The target was an HPt (histidine phosphotransfer) domain-containing protein from Actinomycetes, possibly a single domain of a longer chain. The site lay mainly on two helices near its C-terminus and the loop joining them, a surface mixing charged and nonpolar side chains.

Target sequence: MTEQPVHDAVAALWERFRPLVSSRIETLERFAEGDPRLGAGEAARAAHNLAGALGSYGRHDGSRTARRIEQALRADTPLPEAWLRNEVARLRAEVQ

The binder was a nanobody (VHH), which began as: QVQLQESGGGLVQAGGSLRLSCAASGNVDNILLMGWYRQAPGKEREFVASIMDDGGIYYADSVKGRFTISRDNAKNTVYLQMNSLKPEDTAVYYCAVLLLIPGDDFGDNSYWGQGTQVTVSS

Co-folded model of the target and the binder:
Amino acid sequence: MTEQPVHDAVAALWERFRPLVSSRIETLERFAEGDPRLGAGEAARAAHNLAGALGSYGRHDGSRTARRIEQALRADTPLPEAWLRNEVARLRAEVQ
Amino acid sequence: QVQLQESGGGLVQAGGSLRLSCAASGNVDNILLMGWYRQAPGKEREFVASIMDDGGIYYADSVKGRFTISRDNAKNTVYLQMNSLKPEDTAVYYCAVLLLIPGDDFGDNSYWGQGTQVTVSS
Repeated sequence: MTEQPVHDAVAALWERFRPLVSSRIETLERFAEGDPRLGAGEAARAAHNLAGALGSYGRHDGSRTARRIEQALRADTPLPEAWLRNEVARLRAEVQ
Repeated sequence: QVQLQESGGGLVQAGGSLRLSCAASGNVDNILLMGWYRQAPGKEREFVASIMDDGGIYYADSVKGRFTISRDNAKNTVYLQMNSLKPEDTAVYYCAVLLLIPGDDFGDNSYWGQGTQVTVSS
């Protein structure tokens, strides 16, 4: 009886896509730091993709945090900048 | 789906105080942000203060030390105590609520009050 085939497959998939996840978090970090090359739409798209991907890899805390960031970035309500920086830092920590 | 009722604005001399309140009702589950924004004539709407769902409290630099935001959790009501008011605080003040909605639908989840005028005379 194979007791870990699902765990092994998910772990392999996660390691394969970890660099992409890290790159998208870096996009959010650069946006939160005020990089003039990044717009809120691009940042919201990165957060959207992170929420979906992290959920698929069983990273539910990270998926939830990414969804919070996405909805805040797409809202008509201007964000507190310090809150955004804190949420992106939380996302980075939850992914590692 | 969310109704916002603001009150407390008015005319006050510089150095005076006002207290704004905003009651949220309707479908108020999963509030991410309750806060205050303001818009002076000819200017864009700007952030003033907010309380986040994790309890974090944030202020614009221009009001720190003078304004205090608080929330009555039982009534879904947020307050803005404005002390040491200055003529540059003159604006229409808006209450805002941002909901956090589960799933992939990210339509506009922002709700805004009608605004209450605050006028600070010198």

Residues were numbered sequentially along each chain, not by an antibody scheme. All structures and binding outcomes here were predicted by computer, and none came from an experiment. At each step, a script made one mutation in the parent sequence, the best design up to that point. The starting nanobody had no reliably modelled position on the target.

The first step put glutamate in place of Asp53, in the binder's CDR2, and predicted affinity decreased. The mutation kept the negative charge and lengthened the side chain by one carbon. Neither version docked convincingly, so no contact could account for the difference.

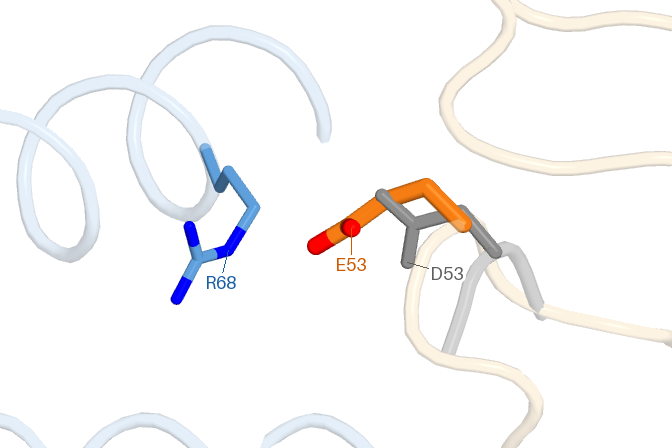
Glutamate in place of Asp53 near target Arg68, with the old side chain in gray, the new one in orange and target residues in blue. Throughout, dashed lines are the polar contacts of just the one model drawn; some don't hold up in repeat predictions, and the text doesn't count them.

Glutamine in place of Leu98, in CDR3, was computed to be unfavorable. A nonpolar side chain became a polar amide, which is costly to bury without hydrogen-bond partners, but the binder's placement remained too uncertain to confirm that explanation.

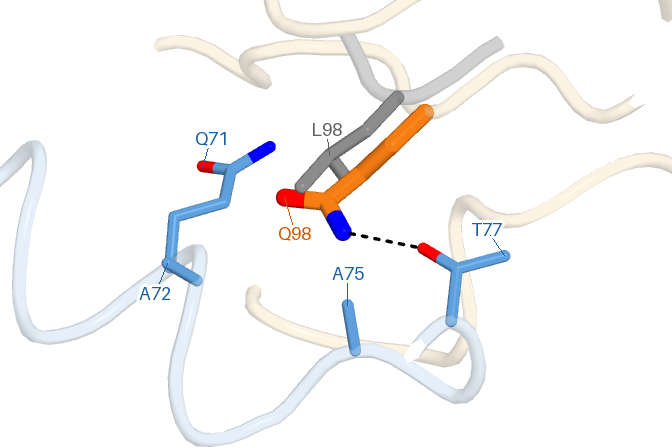
Glutamine in place of Leu98, with target Gln71, Ala72, Ala75 and Thr77.

With histidine in place of Asp54, in CDR2, the nanobody was less likely to bind, by the model. A small acid gave way to a larger, mostly neutral ring. The lost charge may have mattered, though neither structure offered trustworthy contacts.

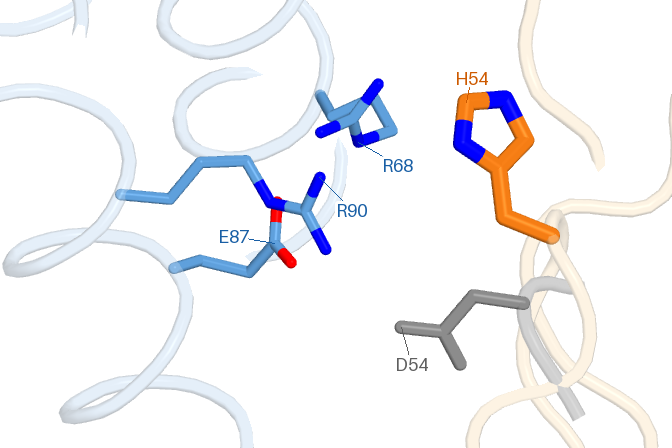
Histidine in place of Asp54, with target Arg68, Glu87 and Arg90.

Asparagine in place of Asp104, in CDR3, left predicted affinity about the same. The mutation removed a charge while preserving shape. The parent sequence had no dependable binding mode for comparison, and the new amide only grazed target Gln71. Asp104 was retained.

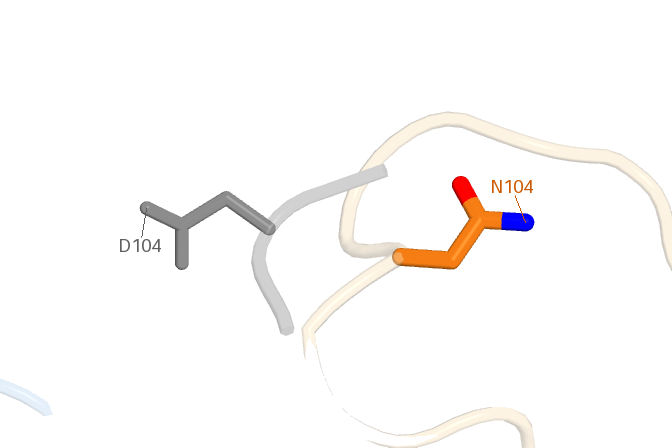
Asparagine in place of Asp104, with the two designs superimposed and no target residue near enough to draw.

Valine in place of Leu100 lowered predicted affinity. This CDR3 side chain stayed nonpolar but became shorter, perhaps leaving less surface for packing. The model settled on no clear complex for either version.

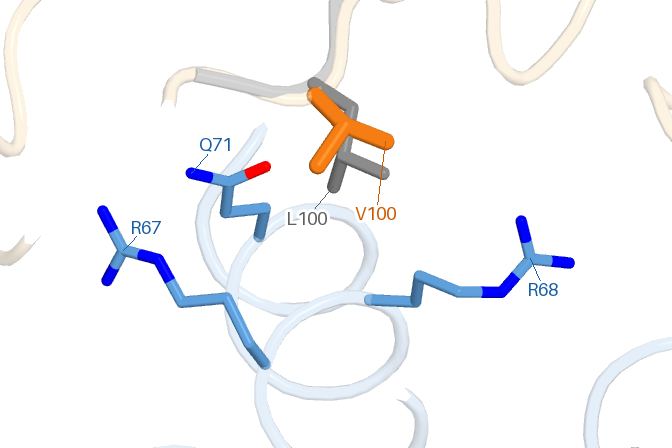
Valine in place of Leu100, with target Arg67, Arg68 and Gln71.

The next step, tryptophan in place of Tyr58 in CDR2, was unfavorable in the calculation. It enlarged the aromatic ring system and removed the hydroxyl. With docking still unresolved, the effects of those two changes could not be separated.

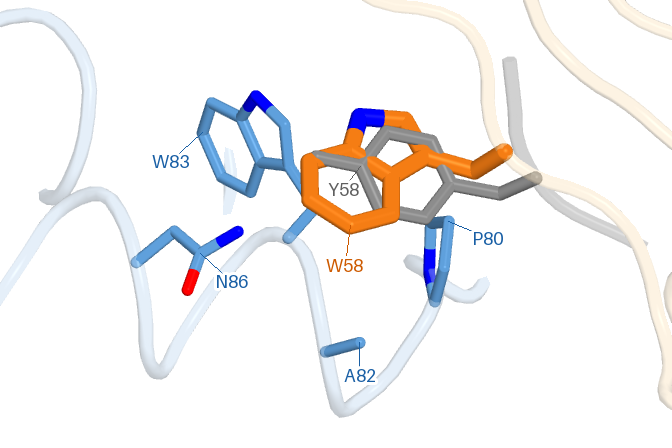
Tryptophan in place of Tyr58, with target Pro80, Ala82, Trp83 and Asn86.

Glycine in place of Leu98 made binding less likely, by the model. Glycine strips away the side chain and loosens the backbone. There were no reliable contacts to inspect, but alongside the glutamine result, this suggested that nonpolar bulk was useful here.

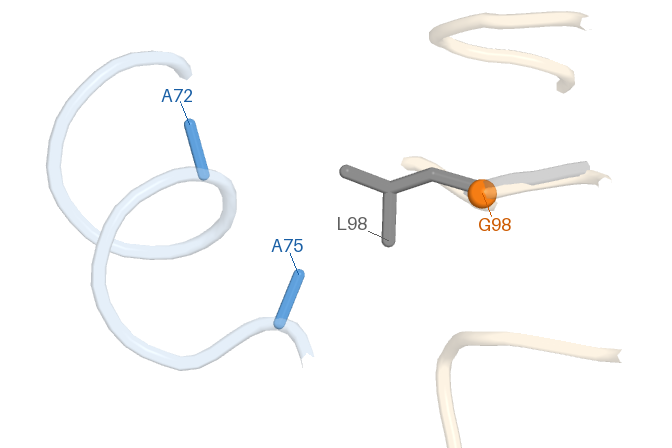
Glycine in place of Leu98, with target Ala72 and Ala75.

For tyrosine in place of Leu99, also in CDR3, predicted affinity fell. A larger ring with a polar tip replaced an aliphatic group. The binder again lacked a well-defined position, and the cause stayed unclear.

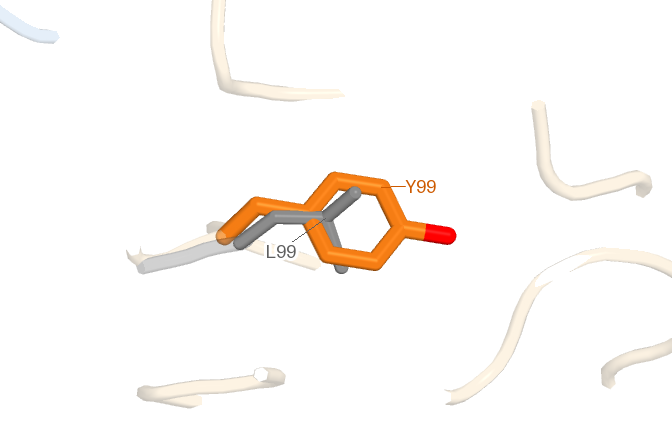
Tyrosine in place of Leu99, with no target residue near enough to draw.

Proline in place of Phe106 was computed to be unfavorable. It removed an aromatic ring from CDR3 and restricted the backbone, which may have constrained the loop's shape. Neither model gave an interface firm enough to test that idea.

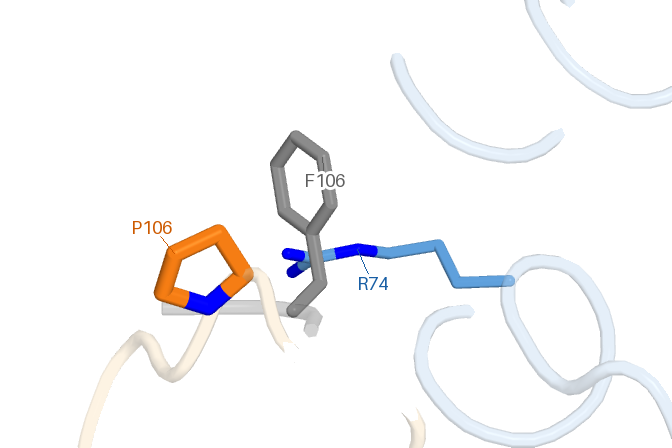
Proline in place of Phe106 near target Arg74, with the two designs superimposed.

Glutamine in place of Phe106 made little difference to predicted affinity, and the parent sequence was kept. The glutamine merely brushed target Arg74, while the phenylalanine had no established contacts. Since losing the ring was tolerated here, proline's cost may have come from its rigidity.

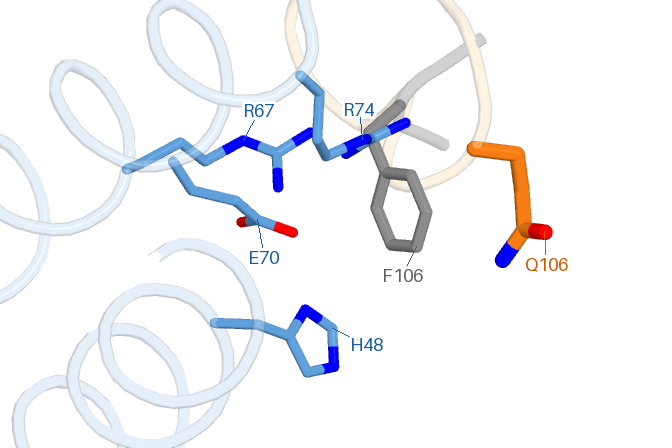
Glutamine in place of Phe106, with target His48, Arg67, Glu70 and Arg74.

With phenylalanine in place of Met52, in CDR2, predicted affinity increased greatly. Where the methionine version had never docked convincingly, Phe52 packed against target Pro80 and Trp83. Aromatic rings pair well with both proline and tryptophan, so a flat, rigid side chain probably gave the binder an anchor that flexible methionine had not. This variant became the parent sequence.

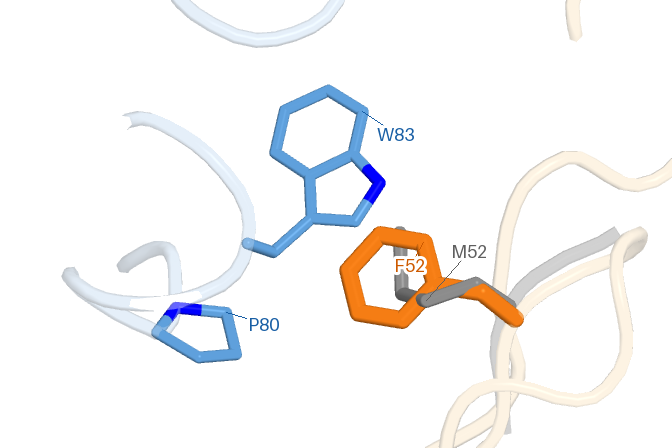
Phenylalanine in place of Met52, with target Pro80 and Trp83.

Methionine in place of Tyr58 left the nanobody far less likely to bind, by the model. In the parent sequence, Tyr58 lay against target Pro80, Ala82 and Trp83 and formed a hydrogen bond to target Asn86. With methionine, the binder no longer had a dependable placement. A nonpolar chain apparently could not stand in for a ring that both packed and offered a hydroxyl.

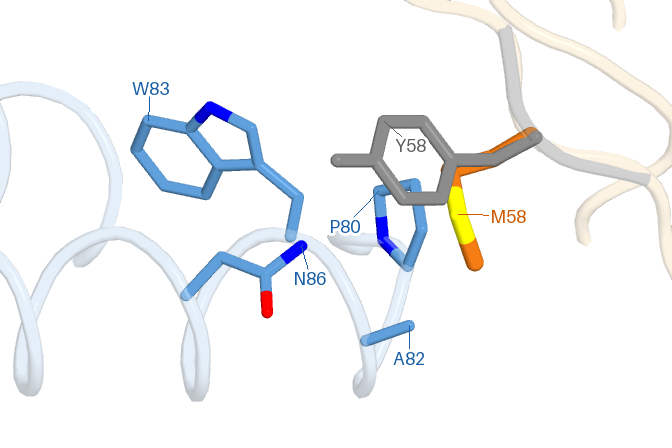
Methionine in place of Tyr58, with the two designs superimposed beside target Pro80, Ala82, Trp83 and Asn86.

Isoleucine in place of Leu98 was computed to be favorable. Leucine had packed against target Ala72 and Ala75, whereas isoleucine rested on Ala75 and Thr77. The binder's Leu32, in CDR1, took up the contact with Ala72, and its Asn109 gained a hydrogen bond to the backbone of target Gln71. Moving the branch nearer the backbone seemed to improve the fit while preserving nonpolar bulk. The mutation joined Phe52 in the parent sequence.

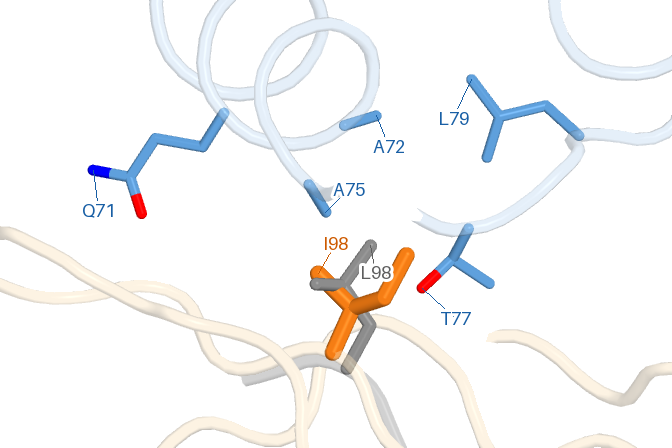
Isoleucine in place of Leu98, with target Gln71, Ala72, Ala75, Thr77 and Leu79.

When alanine was tried in place of Ile98, predicted affinity decreased. Packing against target Ala75 and Thr77 shrank to a faint touch on Ala75. Elsewhere, binder Leu32 packed against target Gln71, binder Asn109 gained a hydrogen bond to that same residue, and binder Ser110 met target Asp76, but these did not compensate. Taken with the glycine and glutamine results, this implied that the position needed both size and nonpolar character.

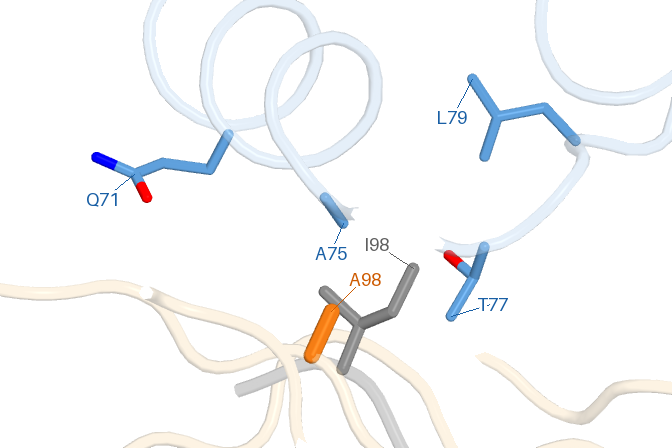
Alanine in place of Ile98, with target Gln71, Ala75, Thr77 and Leu79.

Histidine in place of Tyr58 was strongly unfavorable in the calculation. Tyrosine's packing on target Pro80, Ala82 and Trp83 and its hydrogen bond to Asn86 gave way to an uncertain complex. Histidine is aromatic and can form hydrogen bonds, but it is shorter and more polar, and probably could not cover the patch while reaching Asn86.

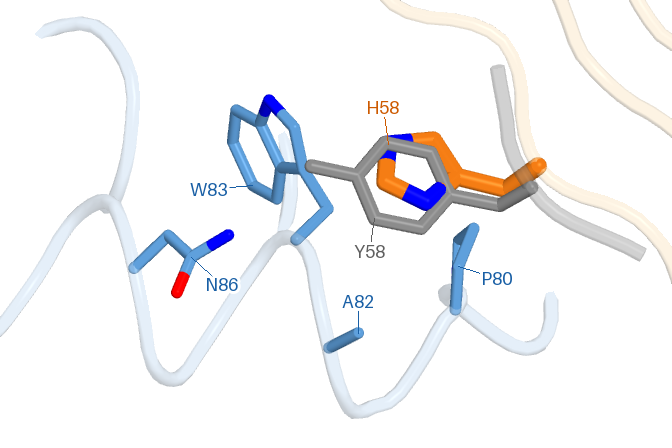
Histidine in place of Tyr58, with target Pro80, Ala82, Trp83 and Asn86.

Glutamine in place of Asn109, in CDR3, brought a large drop in predicted affinity. Asparagine had hydrogen-bonded to the backbone of target Gln71 and packed against Ala75, while glutamine made only glancing contact with Gln71, Arg74 and Ala75. New packing of binder Phe106 on target Arg67 and Glu70 did not offset the loss. The extra carbon likely carried the amide out of register with its backbone partner.

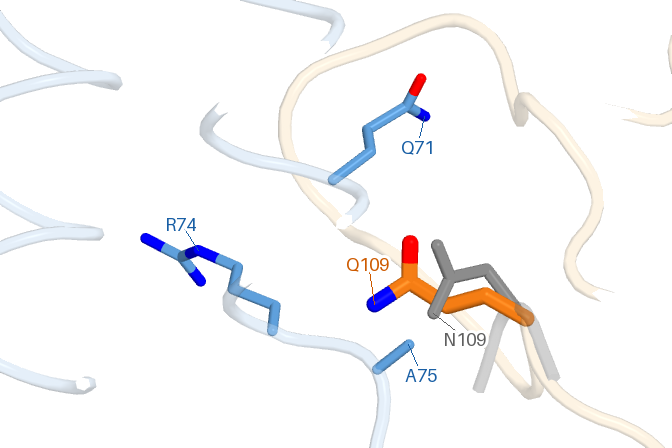
Glutamine in place of Asn109, with target Gln71, Arg74 and Ala75.

Phenylalanine in place of Ile101, in CDR3, made the nanobody more likely to bind, by the model. The backbone of Ile101 had hydrogen-bonded to target Arg67 and Gln71, and that of Phe101 kept only the link to Gln71. Binder Asp104 also came close to target Glu70, another negative charge. These contacts did not explain the gain, though the ring may have influenced the loop's shape. The mutation was carried into the parent sequence.

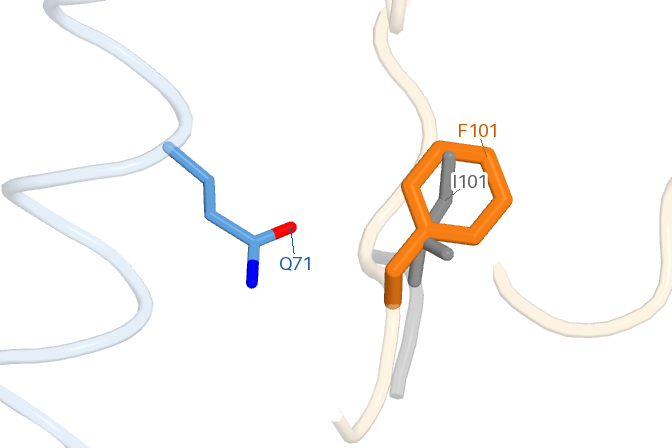
Phenylalanine in place of Ile101, with target Gln71.

With arginine in place of Tyr58, predicted affinity decreased sharply. Tyrosine had again packed on target Pro80, Ala82 and Trp83 and bonded to Asn86, but the arginine variant could not be placed with confidence. A flexible, charged chain presumably suited this largely nonpolar patch poorly. As tryptophan, methionine and histidine had also been unfavorable, tyrosine's particular shape and hydroxyl appeared to matter.

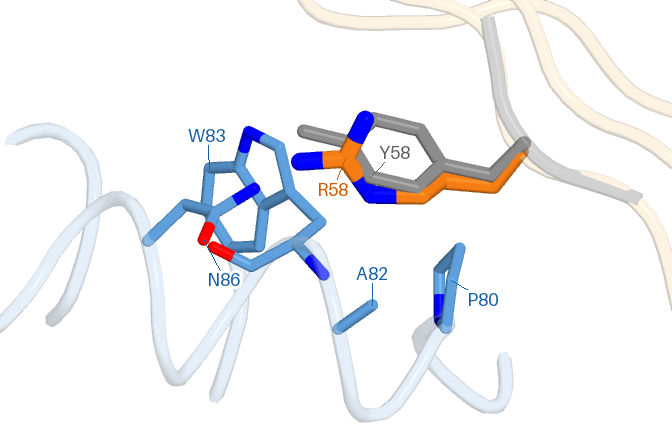
Arginine in place of Tyr58, with the two designs superimposed beside target Pro80, Ala82, Trp83 and Asn86.

The best design overall carried phenylalanine in place of Met52, isoleucine in place of Leu98 and phenylalanine in place of Ile101. It had a confidently modelled interface and was predicted to be far more likely to bind than the starting nanobody.

Final sequence: QVQLQESGGGLVQAGGSLRLSCAASGNVDNILLMGWYRQAPGKEREFVASIFDDGGIYYADSVKGRFTISRDNAKNTVYLQMNSLKPEDTAVYYCAVILLFPGDDFGDNSYWGQGTQVTVSS

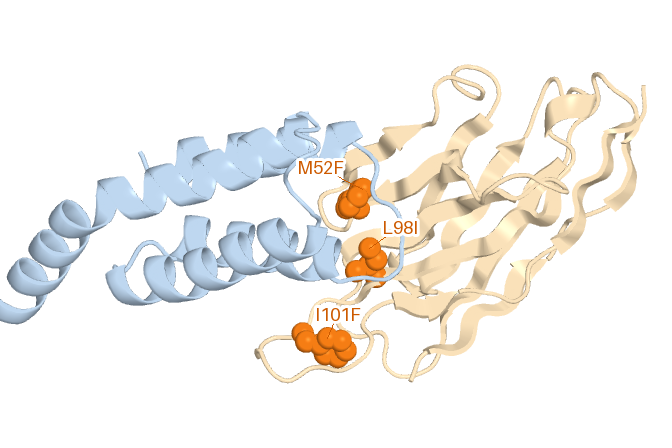
The final complex, with the target in pale blue, the binder in pale orange and side chains that differed from the start as orange spheres.

Above all, the predictions favored aromatic cover for target Pro80 and Trp83, supplied by binder Phe52 and by Tyr58, which also hydrogen-bonded to target Asn86. Around target Ala75 and Thr77, they favored a branched nonpolar side chain at binder position 98, with isoleucine the best tried. They also preferred the short amide of binder Asn109 for reaching the backbone of target Gln71, and phenylalanine at position 101 for less evident reasons.

Other contacts supported these in the final model. Binder Leu100 packed against target Arg68 and Gln71. The untested framework residues Tyr37, Phe47 and Trp112 covered the target's loop from Asp76 to Pro80, with Tyr37 and Trp112 hydrogen-bonding to its backbone. Binder Asp53, Asp54 and Asp104 formed salt bridges with target Arg68, Arg90 and Arg67, respectively, although Asp54 also sat near target Glu87 and Asp104 near Glu70.

The clearest things to avoid, by the model, were replacing binder Tyr58, lengthening Asn109, and putting a small or polar residue at position 98. Weaker evidence, gathered before the binder docked reliably, argued against glutamate at 53, histidine at 54, tyrosine at 99, valine at 100 and proline at 106.